Interface review of an antibody Fv designed against a DUF5398 family protein

The target is a DUF5398 family protein from a Chlamydiia bacterium, possibly a single domain of it: MYGLEKQPSDGFEFDLEKEVKASPERKKEVLKLAEDTAKGLKEAIRDADPHSKEFEKFGKLLHGCIAMQTVIQRVR

The starting design is an antibody Fv: VH: QVQLVQSGGGVVQPGRSLKLSCLASGYTFTDYHMNWVKQRPGRGLEWIGRIKPENGETHYNQDFKDRFTISRDKSKNTLYLQMNSLRPEDTAVYYCARQHKIRIEDWGQGTLVTVSS VL: DIQMTQSPSTLSASVGDRVTITCKASENIYIALSWYQQKPGKAPKLLIYGADLLHTGVPSRFSGSGSGTDFTLTISSLQPDDFATYYCGQSGSDPWTFGQGTKVEVK

The site spans two helical stretches of the target, Lys42 to Asp47 and Phe55 to Ile66, and the loop joining them, which includes Asp49, Pro50 and His51. The heavy chain (HC) mainly meets the loop and its neighbors, while the light chain (LC) lies across the helices. Binder residues are labeled HC or LC and numbered sequentially along each chain, and unlabeled residues are the target's.

All structures are models, and every gain or loss of binding is computed rather than measured. Each trial is compared with the parent sequence, the best design up to that point.

The first trial combines HC I102L with LC I31A. HC Ile102, in CDR-H3, rests against Arg46, Pro50 and Phe55, and LC Ile31, in CDR-L1, against Lys42, Ile45 and Arg46. The variant is a much poorer predicted binder and cannot be placed reliably on the target. Reshaping one hydrophobic contact while trimming another may loosen the fit.

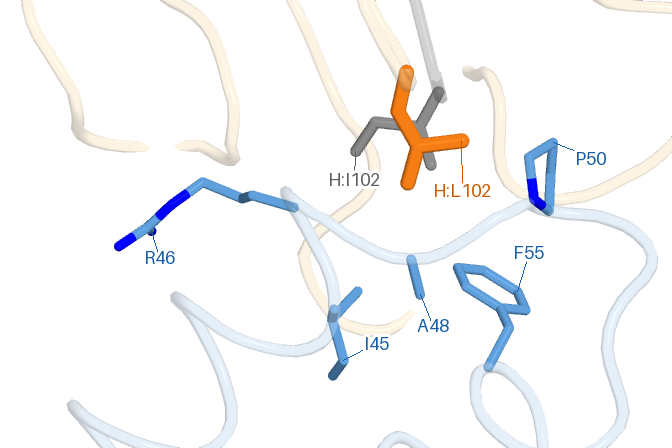
HC I102L near Arg46, Pro50 and Phe55, with the old side chain gray, the new one orange and target residues blue. Each close-up shows one of several predicted models, with close polar atoms joined by dashes; the text follows the consensus of the predictions, so the two can differ.

LC Y30F/A32M alters two CDR-L1 residues: LC Tyr30 lies against Gly59 and Lys60, and LC Ala32 against Phe55. The pair is predicted to weaken binding, and its pose is uncertain. The missing hydroxyl could matter, or methionine could crowd Phe55.

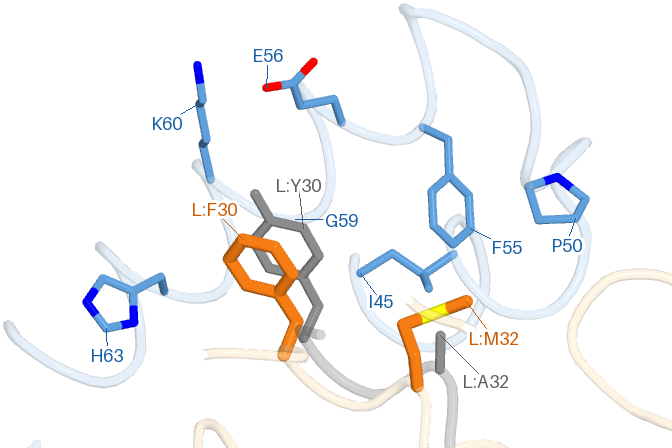
LC Y30F/A32M near Phe55, Gly59 and Lys60.

In LC L53F/S91H, the CDR-L2 residue LC Leu53 starts against Arg46, while LC Ser91 in CDR-L3 only grazes Pro50 and Phe55. The variant underperforms in silico. LC Phe53 reaches Lys42 as well as Arg46, and LC His91 just brushes Phe55. Arg46 loses its contact with LC Ile31, its hydrogen bond to the LC Gly50 backbone and its salt bridge with LC Asp52, which pairs with Lys42 instead. Disrupting this network is the likely cost.

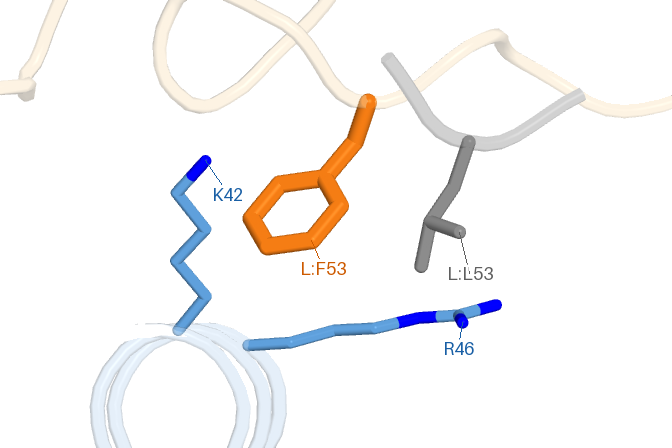
LC L53F beside Lys42 and Arg46.

HC K101S/LC Y30F again changes the tyrosine beside Gly59 and Lys60, together with HC Lys101, which forms a salt bridge with Asp47 and a hydrogen bond to its backbone. The result is computed to be strongly unfavorable, with no dependable binding mode. Serine is short and uncharged, so loss of the salt bridge plausibly contributes.

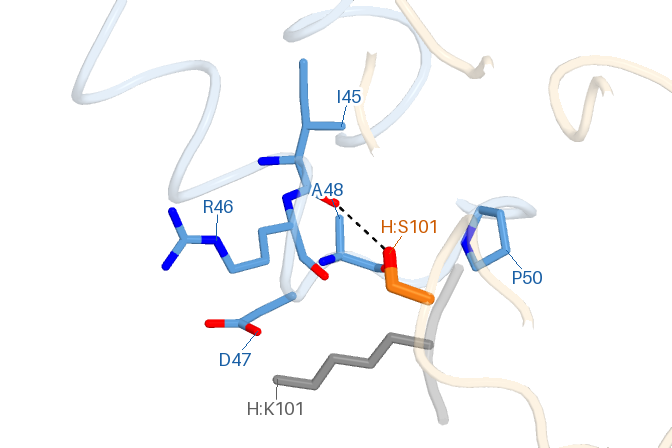
HC K101S near Arg46 and Asp47.

LC I31V/G92R shortens the isoleucine against Lys42, Ile45 and Arg46 and adds a side chain at LC Gly92, a CDR-L3 residue that scarcely reaches Phe55. This is predicted to strengthen binding greatly. LC Val31 keeps Lys42 and Ile45, while LC Arg92 lies against Phe55 and forms a salt bridge with Glu56. LC Tyr30 now meets both of those residues and hydrogen-bonds to Glu56, although HC Lys101 loses its bond to the Asp47 backbone. Engaging Glu56 probably helps, but neither mutation is tested alone. Both enter the parent sequence.

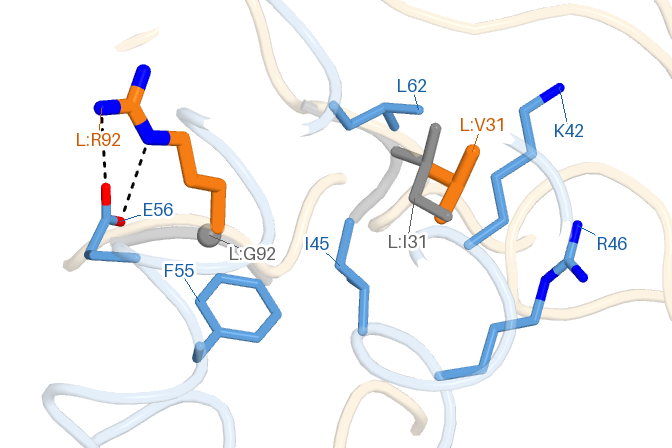
LC I31V/G92R with Lys42, Ile45, Phe55 and Glu56.

HC H33Y/LC G50F enlarges HC His33, a CDR-H1 residue in marginal contact with His51, and LC Gly50, whose backbone hydrogen-bonds to Arg46. The pair is predicted to be highly deleterious, and the model settles on no clear complex. One possibility is that a ring at LC position 50 takes space that Arg46 needs.

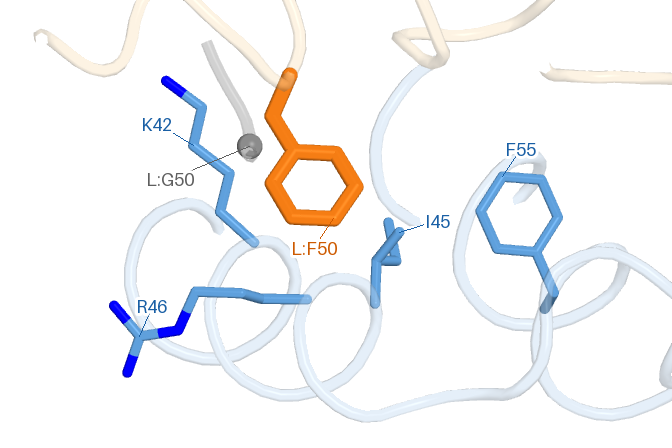
LC G50F near Lys42, Ile45 and Arg46.

HC I102N/LC Y30D makes two large side chains smaller and more polar. HC Ile102 touches Arg46, Pro50 and Phe55, and LC Tyr30 covers Phe55, Glu56 and Gly59. The variant falls far behind in silico and has no trustworthy pose. Asparagine seems ill suited to Pro50 and Phe55, and aspartate may repel Glu56.

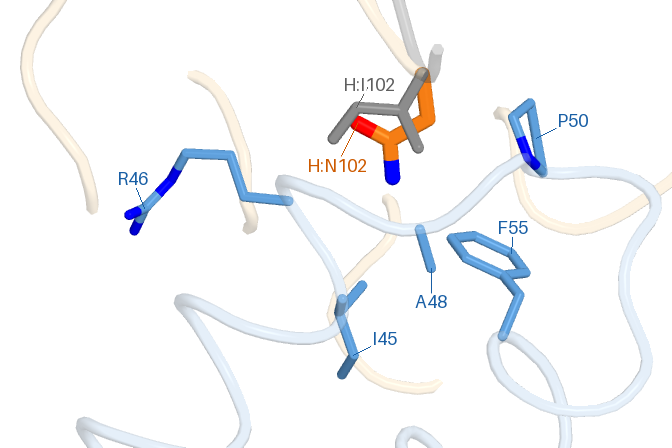
HC I102N near Arg46, Pro50 and Phe55.

HC K101W/LC R92Y puts aromatics in place of the residues that form salt bridges with Asp47 and Glu56, respectively. Predicted binding weakens sharply, and the Fv's placement is unresolved. Neither ring supplies a positive charge, a likely problem opposite two carboxylates.

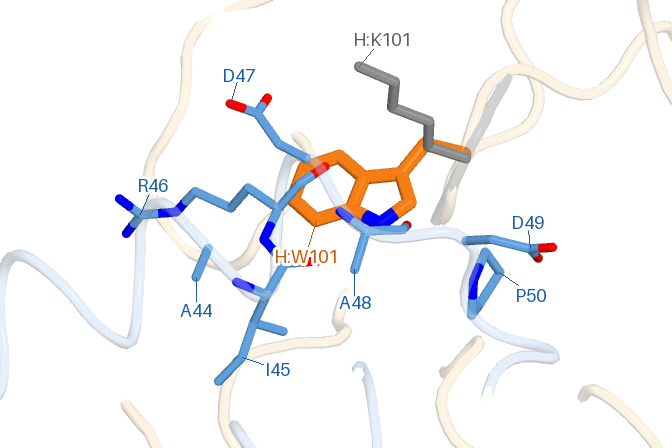
HC K101W, overlaid on the earlier design's pose, near Asp47 and Asp49.

LC R92E/W96D introduces two acids into CDR-L3, where LC Arg92 engages Phe55 and Glu56 and LC Trp96 rests against His51. It is a far poorer predicted binder. LC Glu92 only skims Pro50 and Phe55, and LC Asp96 makes no lasting contact. CDR-L1 gains some contacts and loses others, and the hydrogen bonds from HC Gln99 to His51 and from LC Asn28 to His63 disappear. Charge reversal beside Glu56 and poorer coverage of His51 may both be responsible.

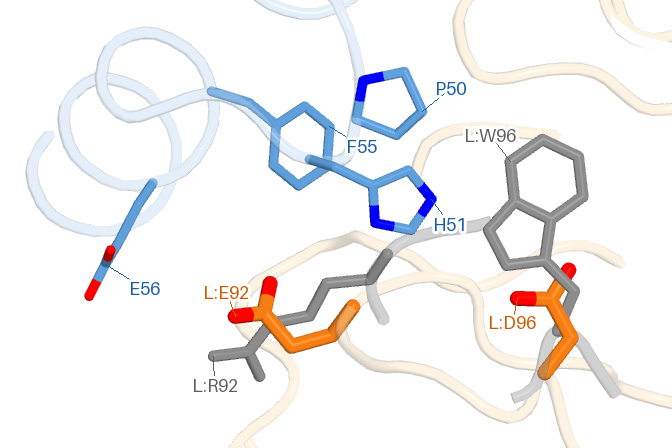
LC R92E/W96D with Pro50, His51, Phe55 and Glu56.

LC Y30D/S91A replaces the tyrosine hydrogen-bonded to Glu56 and the serine at the edge of Pro50 and Phe55. The pair is computed to be unfavorable. LC Asp30 touches Ile45 instead of the tyrosine's partners, LC Ala91 stays peripheral, and HC His33 gains contact with His51. The lost ring and hydrogen bond offer the simplest explanation.

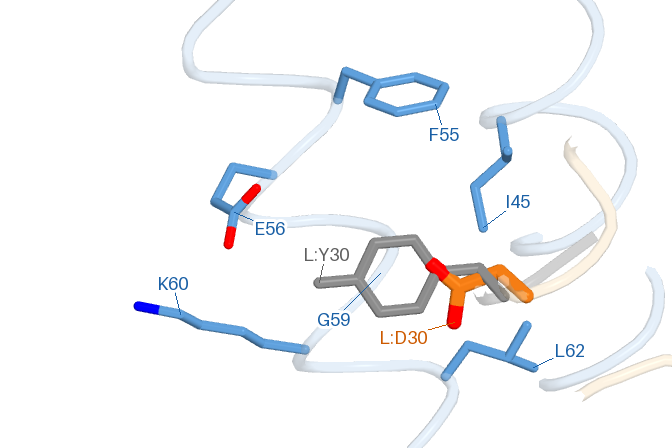
LC Y30D near Ile45, Phe55, Glu56 and Gly59.

HC H33L/LC G50D revisits the histidine at the fringe of His51 and the glycine bonded to Arg46. It is predicted to be severely deleterious, and no reliable complex emerges. Although aspartate complements arginine in charge, this position may lack room for a side chain. The leucine's share is unknown.

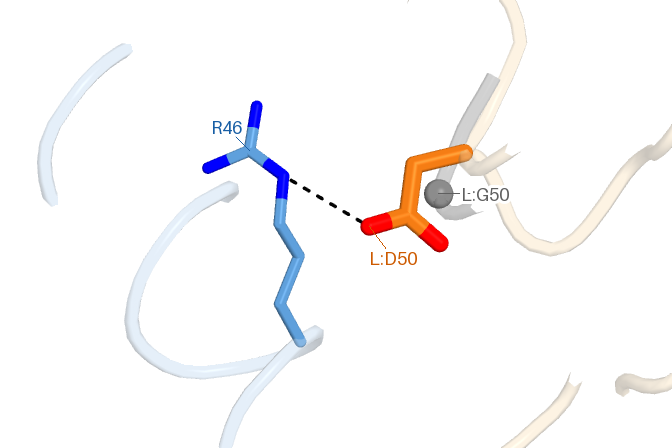
LC G50D beside Arg46.

LC Y30H/V31Y changes the tyrosine over Phe55, Glu56 and Gly59 and the valine against Lys42 and Ile45. The variant underperforms by a wide margin in silico, leaving the binding mode in doubt. Histidine may fall short of Glu56, and tyrosine may be too bulky against the first helix.

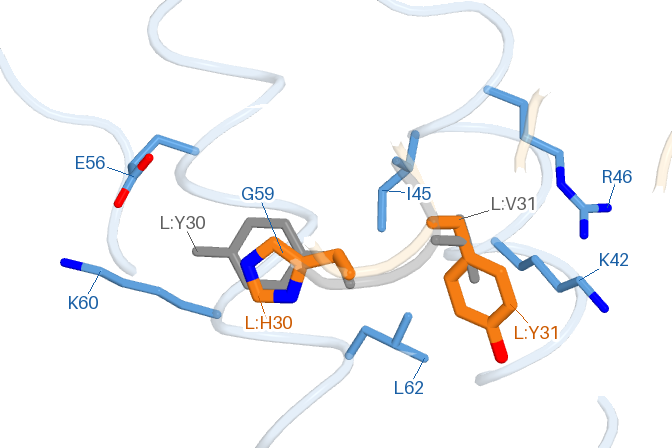
LC Y30H/V31Y with Lys42, Ile45, Glu56 and Gly59.

HC I102T/LC R92H alters two neighbors of Phe55, the isoleucine that also meets Arg46 and Pro50 and the arginine paired with Glu56. Binding is predicted to weaken greatly, without a well-defined pose. Threonine offers less nonpolar surface, and a short, mostly neutral histidine is unlikely to preserve the salt bridge.

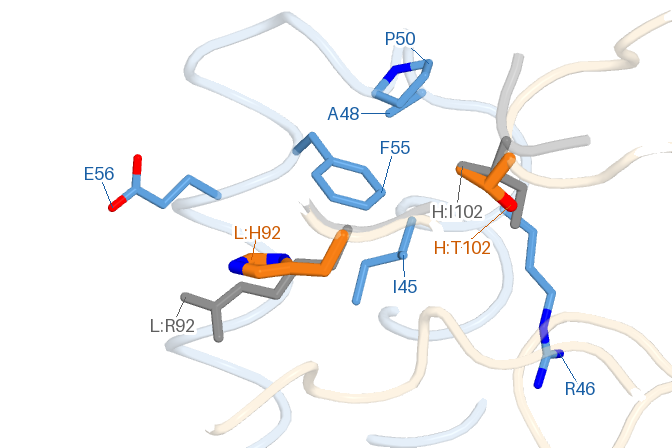
HC I102T/LC R92H with Arg46, Pro50, Phe55 and Glu56.

HC I102L/LC A32N pairs the same isoleucine with LC Ala32, now only lightly touching Phe55. The outcome is computed to be very unfavorable, again with uncertain placement. Leucine has now fared badly with two different partner mutations, suggesting that shape matters at HC position 102 as well as hydrophobicity.

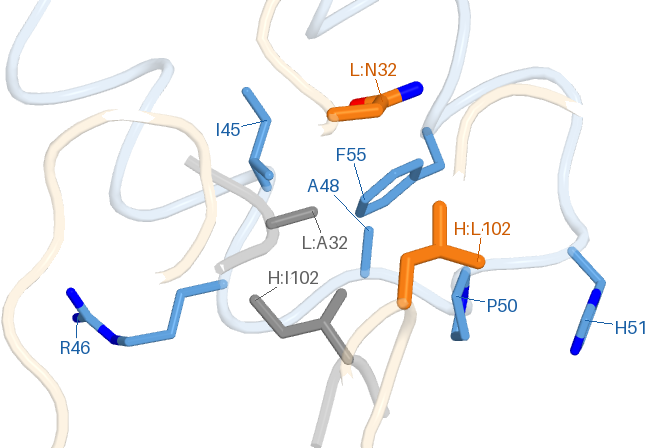
HC I102L/LC A32N with Arg46, Pro50 and Phe55.

LC Y30L/R92Y replaces both residues that bond to Glu56 and flank Phe55. The variant is a much poorer predicted binder. LC Leu30 retains only Gly59 and LC Tyr92 only Phe55, while HC Lys101 regains its bond to the Asp47 backbone. Nonpolar contact apparently cannot substitute for the polar interactions with Glu56.

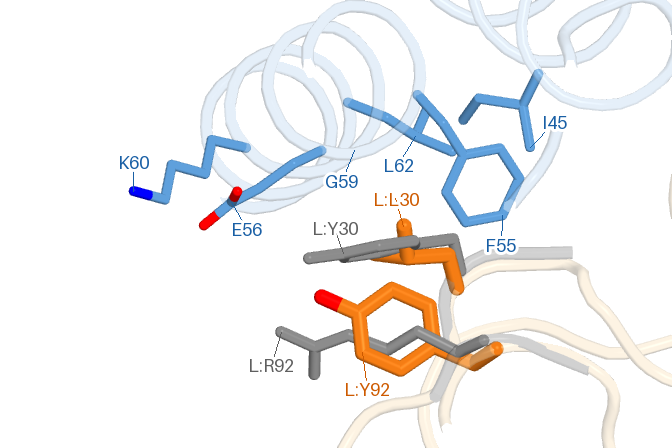
LC Y30L/R92Y with Phe55, Glu56 and Gly59.

HC H33Y/LC L53K changes the histidine that grazes His51 and the leucine against Arg46. The pair is predicted to be beneficial. HC Tyr33 contacts Asp49 and His51 and hydrogen-bonds to Asp49. LC Lys53 still lies along Arg46 and adds a salt bridge with Glu43, at the price of bringing two positive charges close. Either new bond could explain the gain, and both mutations join the parent sequence. In hindsight, LC G50F is the likelier liability in the earlier trial containing HC H33Y.

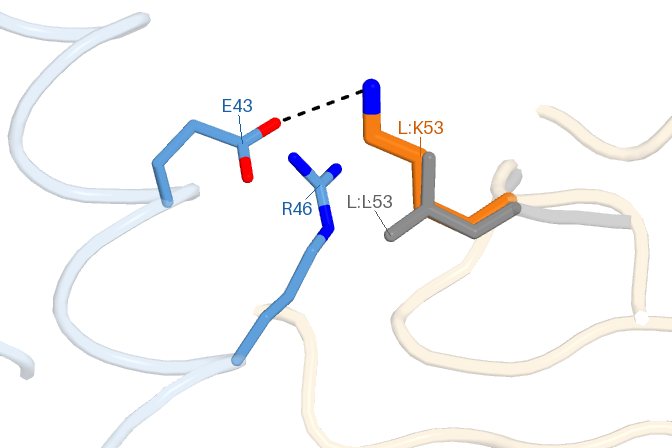
LC L53K with Glu43 and Arg46.

HC Y33F/I102T removes the hydroxyl bonded to Asp49 and shrinks the isoleucine against Arg46, Pro50 and Phe55. It underperforms heavily in silico. HC Phe33 keeps only His51, HC Thr102 loses Arg46, and His51 is no longer held by HC Gln99 or LC Trp96. Together the mutations appear to loosen the hold on the target's loop.

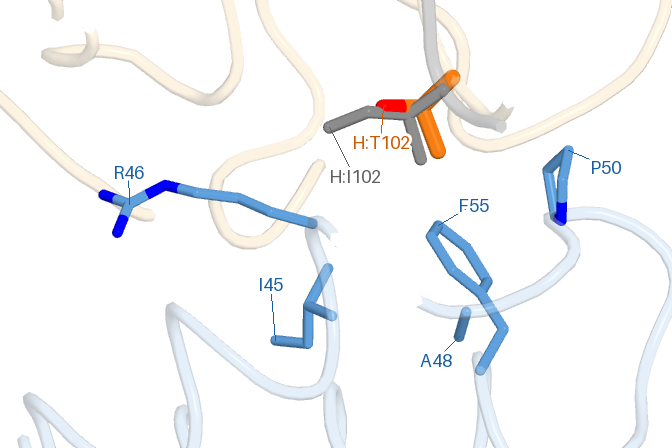
HC I102T near Arg46, Pro50 and Phe55.

The best design overall carries HC H33Y and LC I31V/L53K/G92R. It is a far better predicted binder than the starting Fv, and its interface is modeled with confidence: VH: QVQLVQSGGGVVQPGRSLKLSCLASGYTFTDYYMNWVKQRPGRGLEWIGRIKPENGETHYNQDFKDRFTISRDKSKNTLYLQMNSLRPEDTAVYYCARQHKIRIEDWGQGTLVTVSS VL: DIQMTQSPSTLSASVGDRVTITCKASENIYVALSWYQQKPGKAPKLLIYGADKLHTGVPSRFSGSGSGTDFTLTISSLQPDDFATYYCGQSRSDPWTFGQGTKVEVK

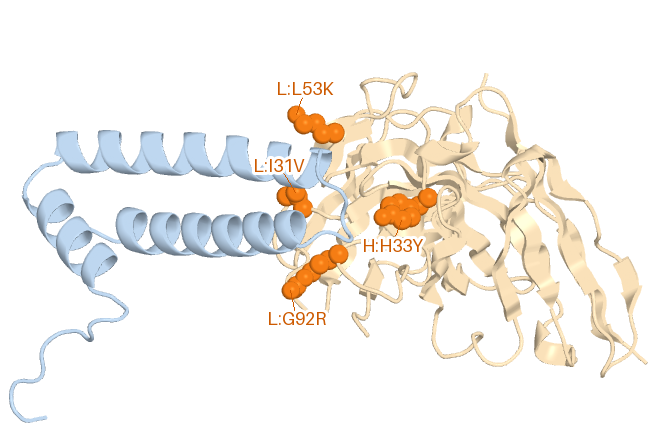
The final complex, with the target pale blue, the binder pale orange and side chains that differ from the start as orange spheres.

Because every trial changes two residues, preferences at single positions remain inferences. The predictions favor a hydrophobic center, with HC Ile102 against Pro50 and Phe55 and a modest aliphatic residue such as LC Val31 against Ile45. Around it, they favor positive side chains facing the target's acids: HC Lys101 for Asp47, LC Lys53 for Glu43 and LC Arg92 for Glu56. Tyrosines at LC 30 and HC 33 combine ring contact with hydrogen bonds to Glu56 and Asp49. Arg46 is held by LC Asp52 and the LC Gly50 backbone, His51 by HC Arg50, HC Gln99 and LC Trp96, and His63 by LC Asn28.

The predictions argue against acids near Glu56, removal of the charges at HC 101 or LC 92, side chains at LC 50, and added bulk at LC 31 or 32. They also discourage replacing HC Ile102 or LC Tyr30, even with a close chemical relative.